The target was a glutaredoxin-like protein from Pucciniales, the rust fungi, and the sequence used may represent one domain of it.

Target sequence: MSLGSTKAILINNLRPNLTLFTAPHCTLCNVFRTELLKLKDSSTYPYNQFQLSYYNIRDSSLEDHKLYRRAYQYDIPVLHLDGKELMRHRLDIKLLTQRLREWHQLAAKDTLGQSLYDSE

Starting binder, a 90-residue minibinder: NNYFEDESELEYLLRELIYFIMDIIDEIFRIIMKRLRKYLIKRVKKLLGKDDEEDEEEDDEIDDELDKVWEIFMKIQYKIMKRLEKLLKR

This is the structural model for those sequences.
């Protein structure tokens, strides 16, 4: 019945999706976010091509709140890339830029592969 | 007139030092809270005779109490850091 939702999710993955798990009054979370925004503002393609959203682990109205509270309550900030945990506590610029490069390289191969497939 | 340059460099270095110290304090507090949580969960299960069972409701109650401690720590640290940031801007 709900198979249309899966297709909509795939269409929305035009850029890497970063989610930062935060809480109110979290100073390290603010530092992490500031460093991410600096990367987005000052970097060149592809390192600045990502979407950034936030998940407040203290907001009990959010989906899977108890799961993420239990998992991350003493380990925020936590950064996910496309729903998979990438790092905790401090921003590792080297790891993030490596993963962003790999993401865009895979996206480029998929576009080329699909273009060849479509023309046949 | 290079006093903006001098203030920017000093401000930057002091800010980096403050955040480095805060990061160490956060690391220590994370360790303490994780060990305290593990100890409390084990202790409560031992008292109730449930040593091998996971009980999500009991764990949630322990986490609710520990959240109060964590929130106090985070709010105090946040207020201290806000005051230090204002002092550095002067």
């Amino acid at each position: 019945m709900s198979l249309g939702s899966t297709k909509a999710i795939l269409i929305n993955n035009l850029r890497p999706n970063l989610t930062l798990f935060t809480a109110p009054h979290c100073t390290l979370c603010n530092v992490f976010r500031t460093e991410l925004l600096k990367l987005k503002d000052s970097s060149t393609y592809p390192y600045n091509q990502f979407q950034l959203s936030y998940y407040n682990i203290r907001d009990s109205s959010l989906e899977d709140h108890k799961l993420y509270r239990r998992a991350y309550q003493y380990d925020i900030p936590v950064l996910h890339l496309d729903g998979k945990e990438l790092m905790r506590h401090r921003l590792d610029i080297k790891l993030l830029t490596q993963r962003l490069r790999e993401w865009h390289q895979l996206a480029a191969k998929d576009t080329l592969g699909q273009s060849l497939y479509d023309s046949e | 007139n290079n006093y903006f340059e001098d203030e920017s460099e000093l401000e930057y270095l002091l800010r980096e030092l403050i955040y480095f110290i805060m990061d160490i304090i956060d690391e220590i507090f994370r360790i303490i809270m994780k060990r305290l949580r593990k100890y409390l969960i084990k202790r409560v299960k031992k008292l109730l005779g449930k040593d091998d069972e996971e009980d999500e409701e009991e764990d949630d109650e322990i986490d609710d109490e520990l959240d109060k401690v964590w929130e106090i720590f985070m709010k105090i640290q946040y207020k201290i850091m806000k005051r230090l940031e204002k002092l550095l801007k002067r």

The site on the target included the stretch from A23 to V31, a basic patch formed by R58, K66, R69 and R70, the loop from Q73 to I76, and H89 and R90. The binder met it with two helices. All structures and changes in binding described here were computed, and none was checked by experiment. Each substitution was made in the binder, and each mutant was compared with the best design so far.

The first mutant, R37→M, replaced a helix 1 arginine that lay near the like charge of target R70. It was predicted to weaken binding greatly, and no reliable complex could be modelled. Removing an apparent repulsion might have been expected to help, so the contacts did not explain the loss.

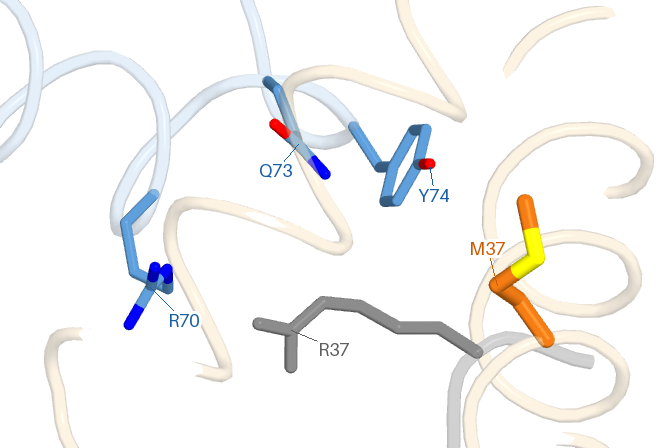
R37→M, overlaid on the earlier pose near target R70, Q73 and Y74, with the old side chain gray, the new one orange and target residues blue. Here and below, any dashes link polar atoms that lie close in one sampled model; only those that persist from model to model count as bonds in the text.

M81→E altered a helix 2 methionine that rested against target T27. Predicted binding was essentially unchanged, and the starting design was retained. The glutamate only grazed target V31, while binder D67 gained a hydrogen bond to target Q73 and binder D63 lost a backbone hydrogen bond with target R69. The methionine contact appeared dispensable.

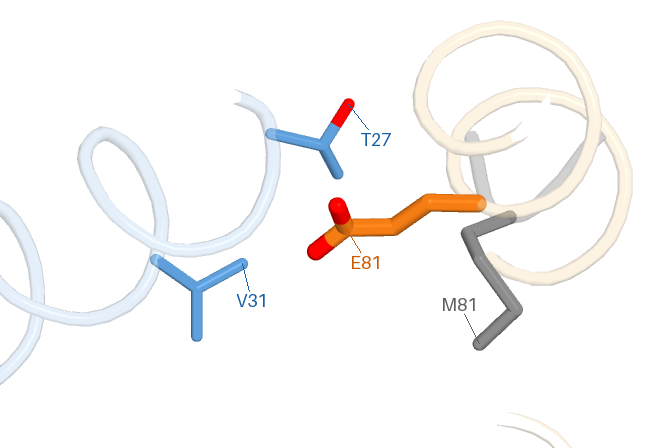
M81→E beside target T27 and V31, with the old binder overlaid on the new pose.

R37→V + D64→E + K75→T changed the arginine near target R70, an aspartate paired with target R69 and a lysine lying against target H25. A large weakening of binding was predicted, with no dependable pose. The substitutions could not be separated, although replacing R37 alone had already been enough for a similar result.

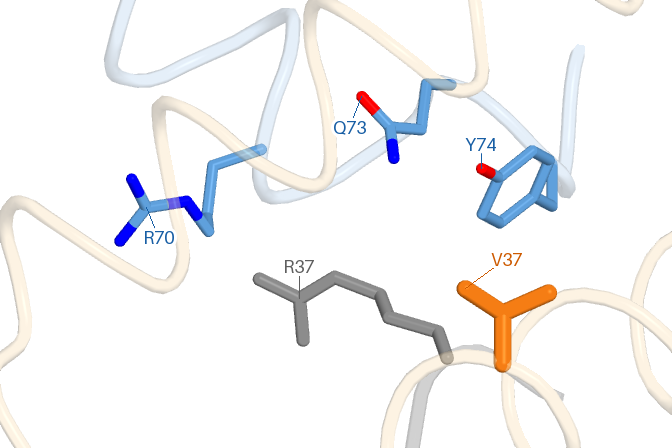
R37→V, overlaid on the earlier pose near target R70, Q73 and Y74.

E56→D + D67→S + Y78→I acted along helix 2, where E56 formed a salt bridge with target R70, D67 bridged target R58 and R69, and Y78 touched target H25. This mutant was predicted to weaken binding sharply and could not be placed with confidence. Losing the charge at position 67 was a plausible cause, but was not tested alone.

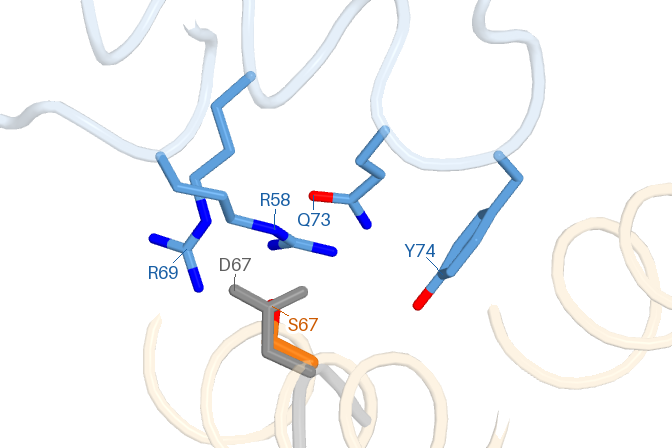
D67→S, overlaid on the earlier pose among target R58, R69, Q73 and Y74.

R30→W + E71→K replaced a glutamate that just reached target R58 and a well-connected helix 1 arginine. R30 hydrogen-bonded to target H89 and the backbone of target Y74 and I76, and lay against target D75 and H89. Predicted binding was much weaker, and the pose was uncertain. Tryptophan probably could not reproduce those hydrogen bonds, and the lysine may have been repelled by target R58.

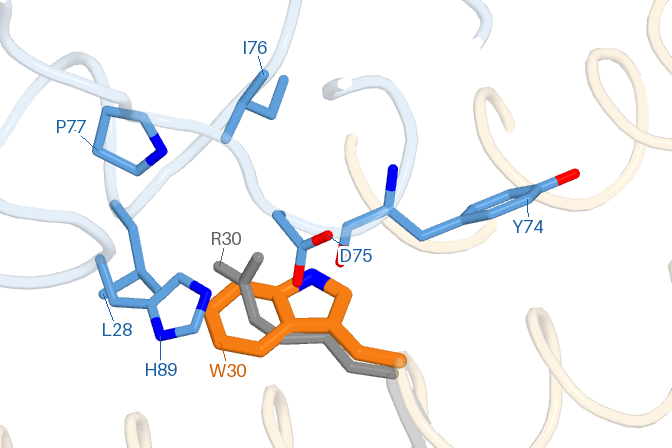
R30→W near target Y74, D75, I76 and H89.

R30→Q changed only the arginine bonded to the target loop and H89. It was predicted to weaken binding. The glutamine kept hydrogen bonds to target H89 and the I76 backbone but lost the one to the Y74 backbone, while binder W70 gained packing against target A23, R58 and I76. A shorter, neutral side chain seemed only a partial substitute for arginine beside the acidic target D75.

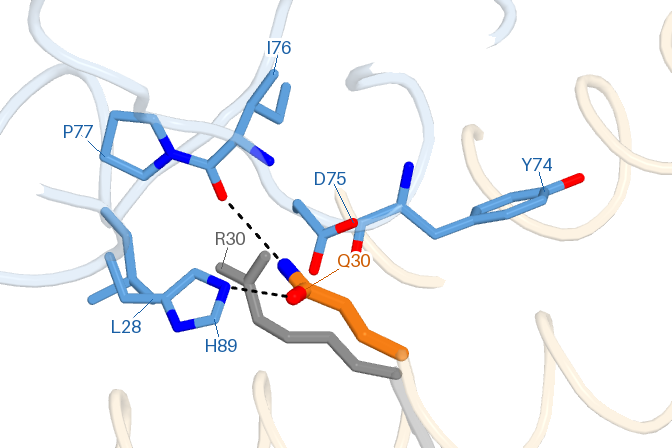
R30→Q near target Y74, D75, I76 and H89.

Y19→F removed the hydroxyl from a helix 1 tyrosine that leaned on target V31. The prediction showed no appreciable change in binding, and the substitution was not kept. Phenylalanine made the same contact, suggesting that the hydroxyl added little against this nonpolar partner.

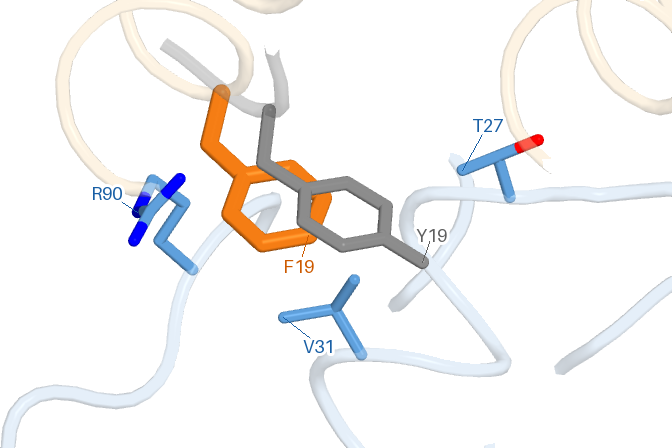
Y19→F near target T27, V31 and R90.

R30→V + D67→N altered both the arginine that held the target loop and the aspartate that bridged target R58 and R69. The pair was predicted to weaken binding severely, and no credible pose emerged. Valine has no side-chain hydrogen bond donor and asparagine has no charge, so either or both could have been responsible.

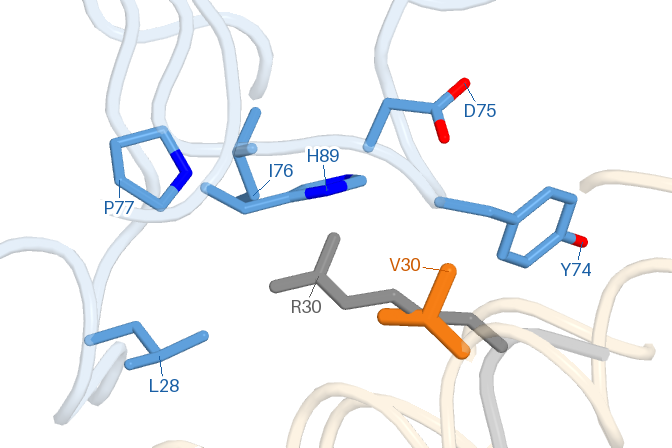
R30→V near target Y74, D75, I76 and H89.

E56→D shortened the helix 2 glutamate paired with target R70. Binding was predicted to stay about the same, so the starting design remained the best design so far. The aspartate made no persistent contact with the target. This salt bridge was probably expendable because binder D60 and D63 also served target R70, and its loss was unlikely to explain the earlier result for E56→D + D67→S + Y78→I.

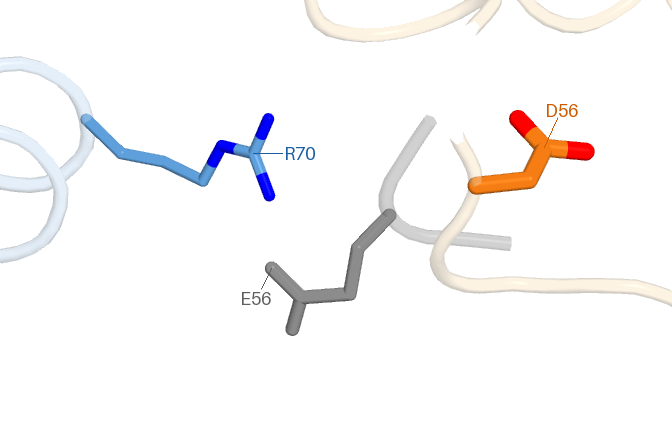
E56→D near target R70.

Y78→S exchanged the helix 2 ring lying against target H25 for a small polar group. It was predicted to strengthen binding and became the best design so far. The serine only brushed target H25 and T27, but binder M74 now reached H25. Removing the bulky ring may have let the helix settle more comfortably against this part of the target.

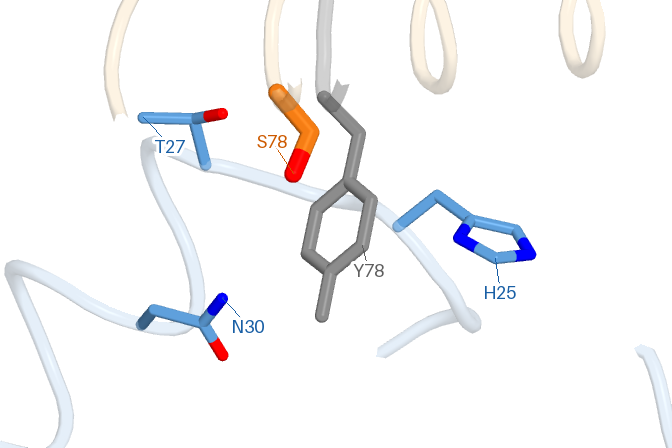
Y78→S near target H25, T27 and N30.

K34→A + D59→M + M74→L was built on the S78 design. K34 had lain against target Y74 and paired with target D75, D59 had grazed target R70, and M74 had touched target H25 and C26. The combination was predicted to weaken binding greatly. Leucine kept the contacts at position 74 and M59 still grazed target R70, but alanine lost the salt bridge and most of the packing. Binder W70 gained a hydrogen bond to target Q73 as binder D63 lost one. Truncation at position 34 was the likeliest cause, though it was not isolated.

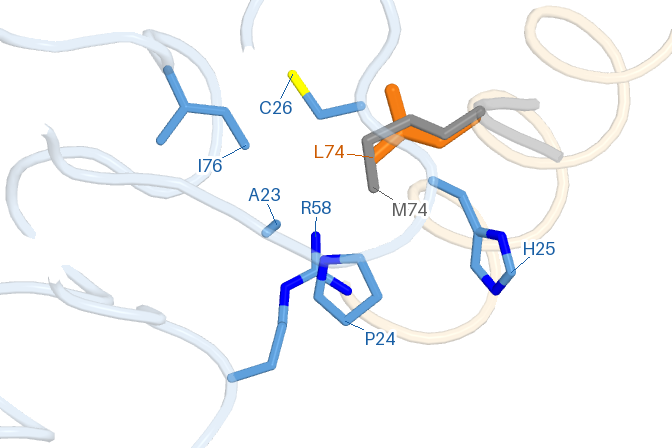
M74→L near target H25, C26, R58 and I76.

R30→L + D59→H + L66→K replaced the loop-binding arginine and residues that lightly touched target R70 and Y74, respectively. Much weaker binding was predicted, without a trustworthy pose. Leucine could not supply the arginine's hydrogen bonds, consistent with the other results at position 30, although the accompanying substitutions also made helix 2 less acidic near a basic surface.

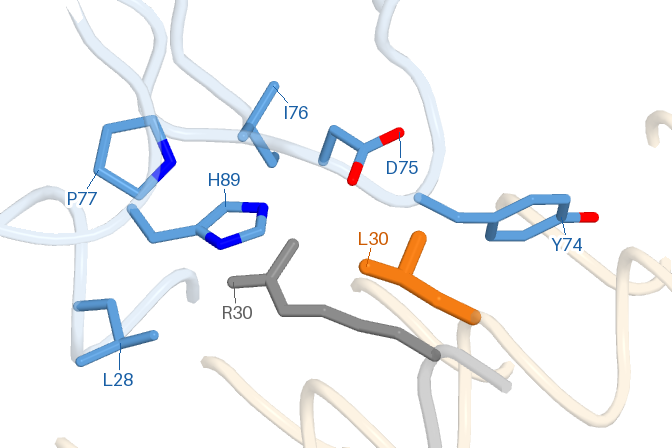
R30→L, overlaid on the earlier pose near target Y74, D75, I76 and H89.

R37→W put an aromatic ring in place of the arginine near target R70. This substitution was predicted to weaken binding. Tryptophan made only glancing contact with target Y74. Binder W70 gained a hydrogen bond to the target Q73 backbone, but binder D63 lost its backbone bond with target R69 and binder D67 its packing on target R58. Since methionine had also fared poorly, R37 may have helped position the binder's acidic helix 2, although the contacts did not establish this.

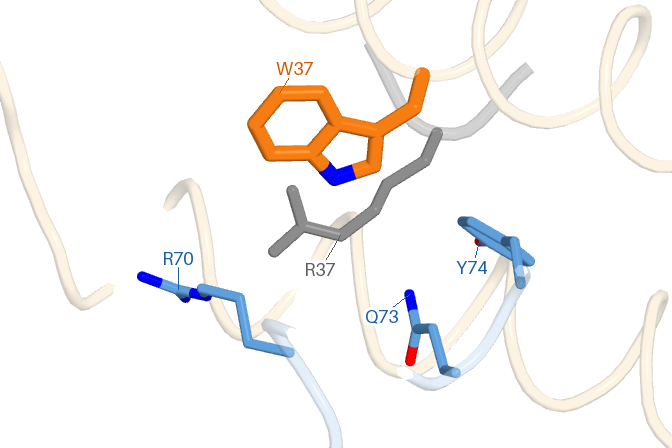
R37→W near target R70, Q73 and Y74.

K34→Y replaced the lysine that touched target Y74 and formed a salt bridge with target D75. It left predicted binding about level and was not carried forward. Tyrosine packed against both residues and hydrogen-bonded to D75 and the Y74 backbone. Binder D67 gained a bond to target Q73, and binder M22 lost contact with target L28. Packing and hydrogen bonding apparently could stand in for the charge at position 34.

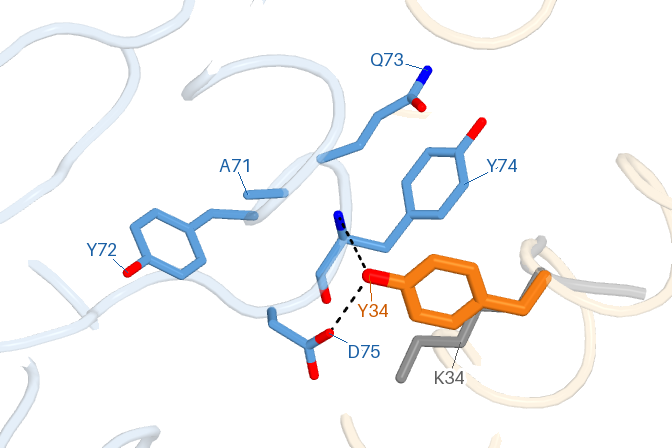
K34→Y beside target Q73, Y74 and D75.

D60→E + E71→D lengthened an acid that bridged target K66 and R70 and shortened one that grazed target H25. No clear change in binding was predicted, and neither substitution was retained. E60 held only target K66, while D71 formed a salt bridge with target R58, and a hydrogen bond to target Q73 passed from binder D63 to D67. The gains and losses may have cancelled.

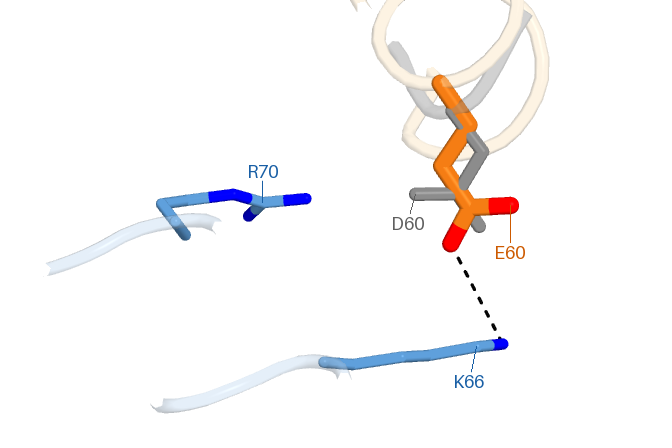
D60→E near target K66 and R70.

E71→D + M74→L + S78→A changed successive turns of helix 2, where E71 grazed target H25, M74 packed against target H25 and C26, and S78 brushed target H25 and T27. This mutant was predicted to strengthen binding and became the best design so far. D71 paired with target R58, L74 and A78 both rested on target H25, and binder W70 hydrogen-bonded to the target Q73 backbone. The new salt bridge, a snugger nonpolar fit and alanine's preference for helices could all have contributed. None was isolated, and E71→D and M74→L had each appeared earlier in mutants that brought no gain.

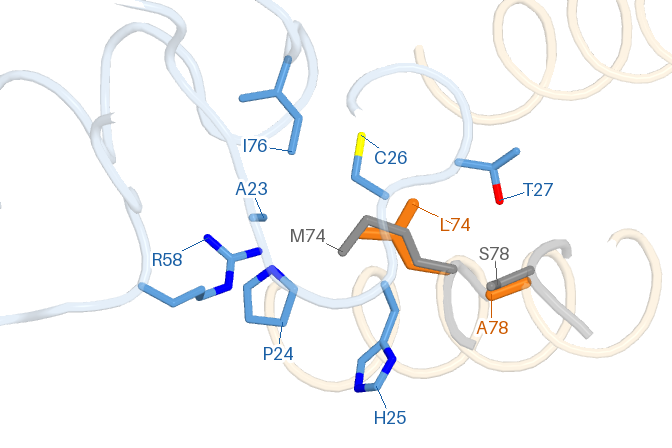
M74→L and S78→A near target H25, C26 and T27.

D67→E + W70→Q was made on that new design. D67 had bridged target R58 and R69, and W70 had packed against target Y74 and bonded to the target Q73 backbone. Stronger binding was predicted, and the mutant was adopted as the best design so far. Both new residues preserved these contacts, and Q70 added a hydrogen bond to target R58. Binder D60 gained a salt bridge with target R69 and packing on target K66. In exchange, binder R30 and D63 lost backbone bonds with target I76 and R69, respectively, and binder D26 left target L28. A richer polar network around the basic patch probably outweighed those losses, though the credit could not be divided between the substitutions.

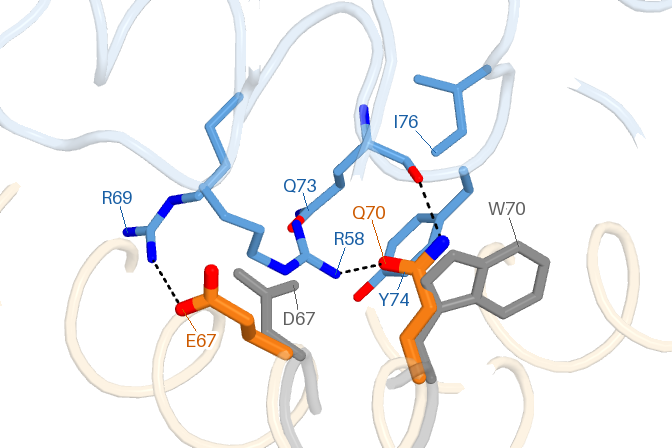
D67→E and W70→Q among target R58, R69, Q73 and Y74.

M22→F altered a helix 1 methionine resting on target T27. Predicted binding hardly moved, and methionine was retained. Phenylalanine touched the same residue, while binder D26 regained target L28 and binder R37 lost packing against target Y74. The larger ring seemed to find no additional surface to use.

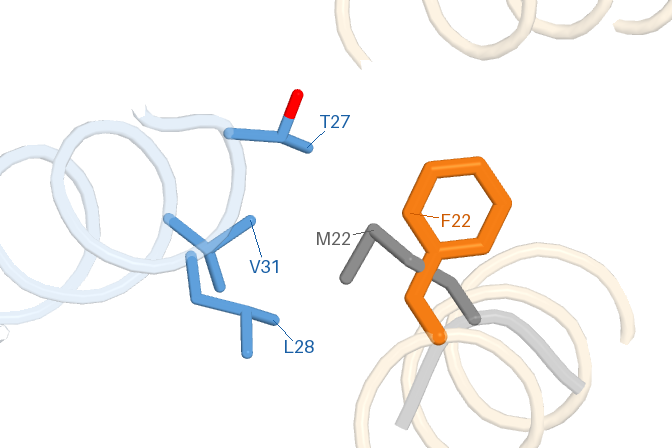
M22→F near target T27, L28 and V31.

K75→R exchanged the helix 2 lysine lying against target H25 for another long, basic residue. The effect on predicted binding was negligible, and the substitution was not kept. Arginine made the same contact, and binder D26 again reached target L28. The two side chains appeared interchangeable here.

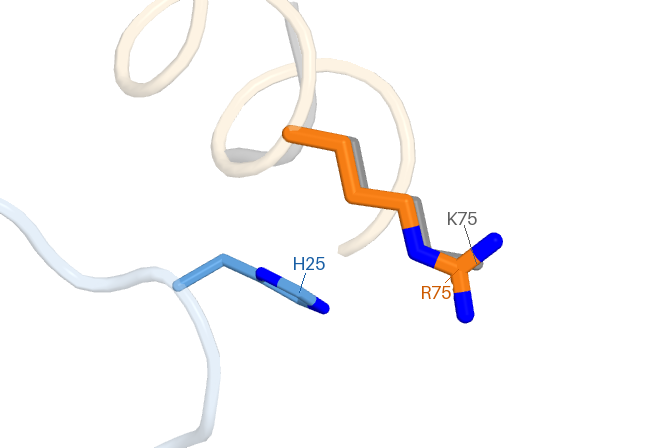
K75→R beside target H25.

The best design overall differed from the start by D67→E + W70→Q + E71→D + M74→L + Y78→A, all in helix 2. It was predicted to bind much more strongly than the starting design, with a confidently modelled interface.

Final sequence: NNYFEDESELEYLLRELIYFIMDIIDEIFRIIMKRLRKYLIKRVKKLLGKDDEEDEEEDDEIDDELEKVQDIFLKIQAKIMKRLEKLLKR

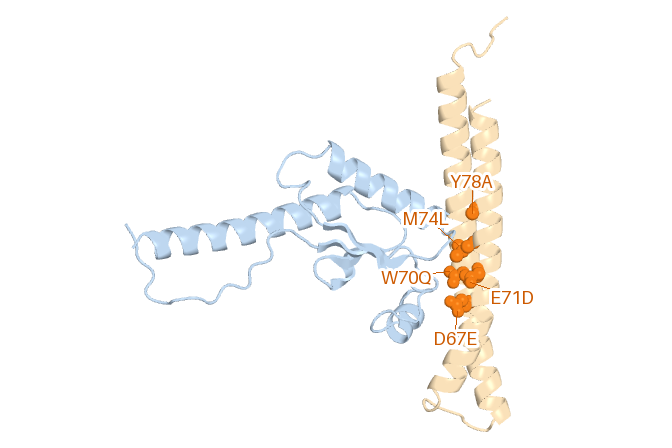
The final complex, with the target pale blue, the binder pale orange and side chains that differ from the start shown as orange spheres.

Taken together, the predictions favored an acidic helix 2 facing the target's basic patch. Binder D60, D63, D64, E67 and D71 paired with target R58, K66, R69 and R70, while Q70 linked target R58 to the Q73 backbone. Near target H25 and C26, they favored a small residue at binder position 78 over tyrosine, with leucine at position 74 in the best combination. On helix 1, they favored arginine at position 30 against target Y74, D75 and H89, arginine at position 37 despite the nearby target R70, and a long side chain at position 34 able to pack on target Y74 and bond to target D75. Binder positions 19, 22, 56, 75 and 81 tolerated the single substitutions tried, without predicted gain. The predictions argued most directly against replacing binder R30 or R37. Neutralizing position 67 and truncating position 34 also looked unfavorable, although both were tested only alongside other substitutions.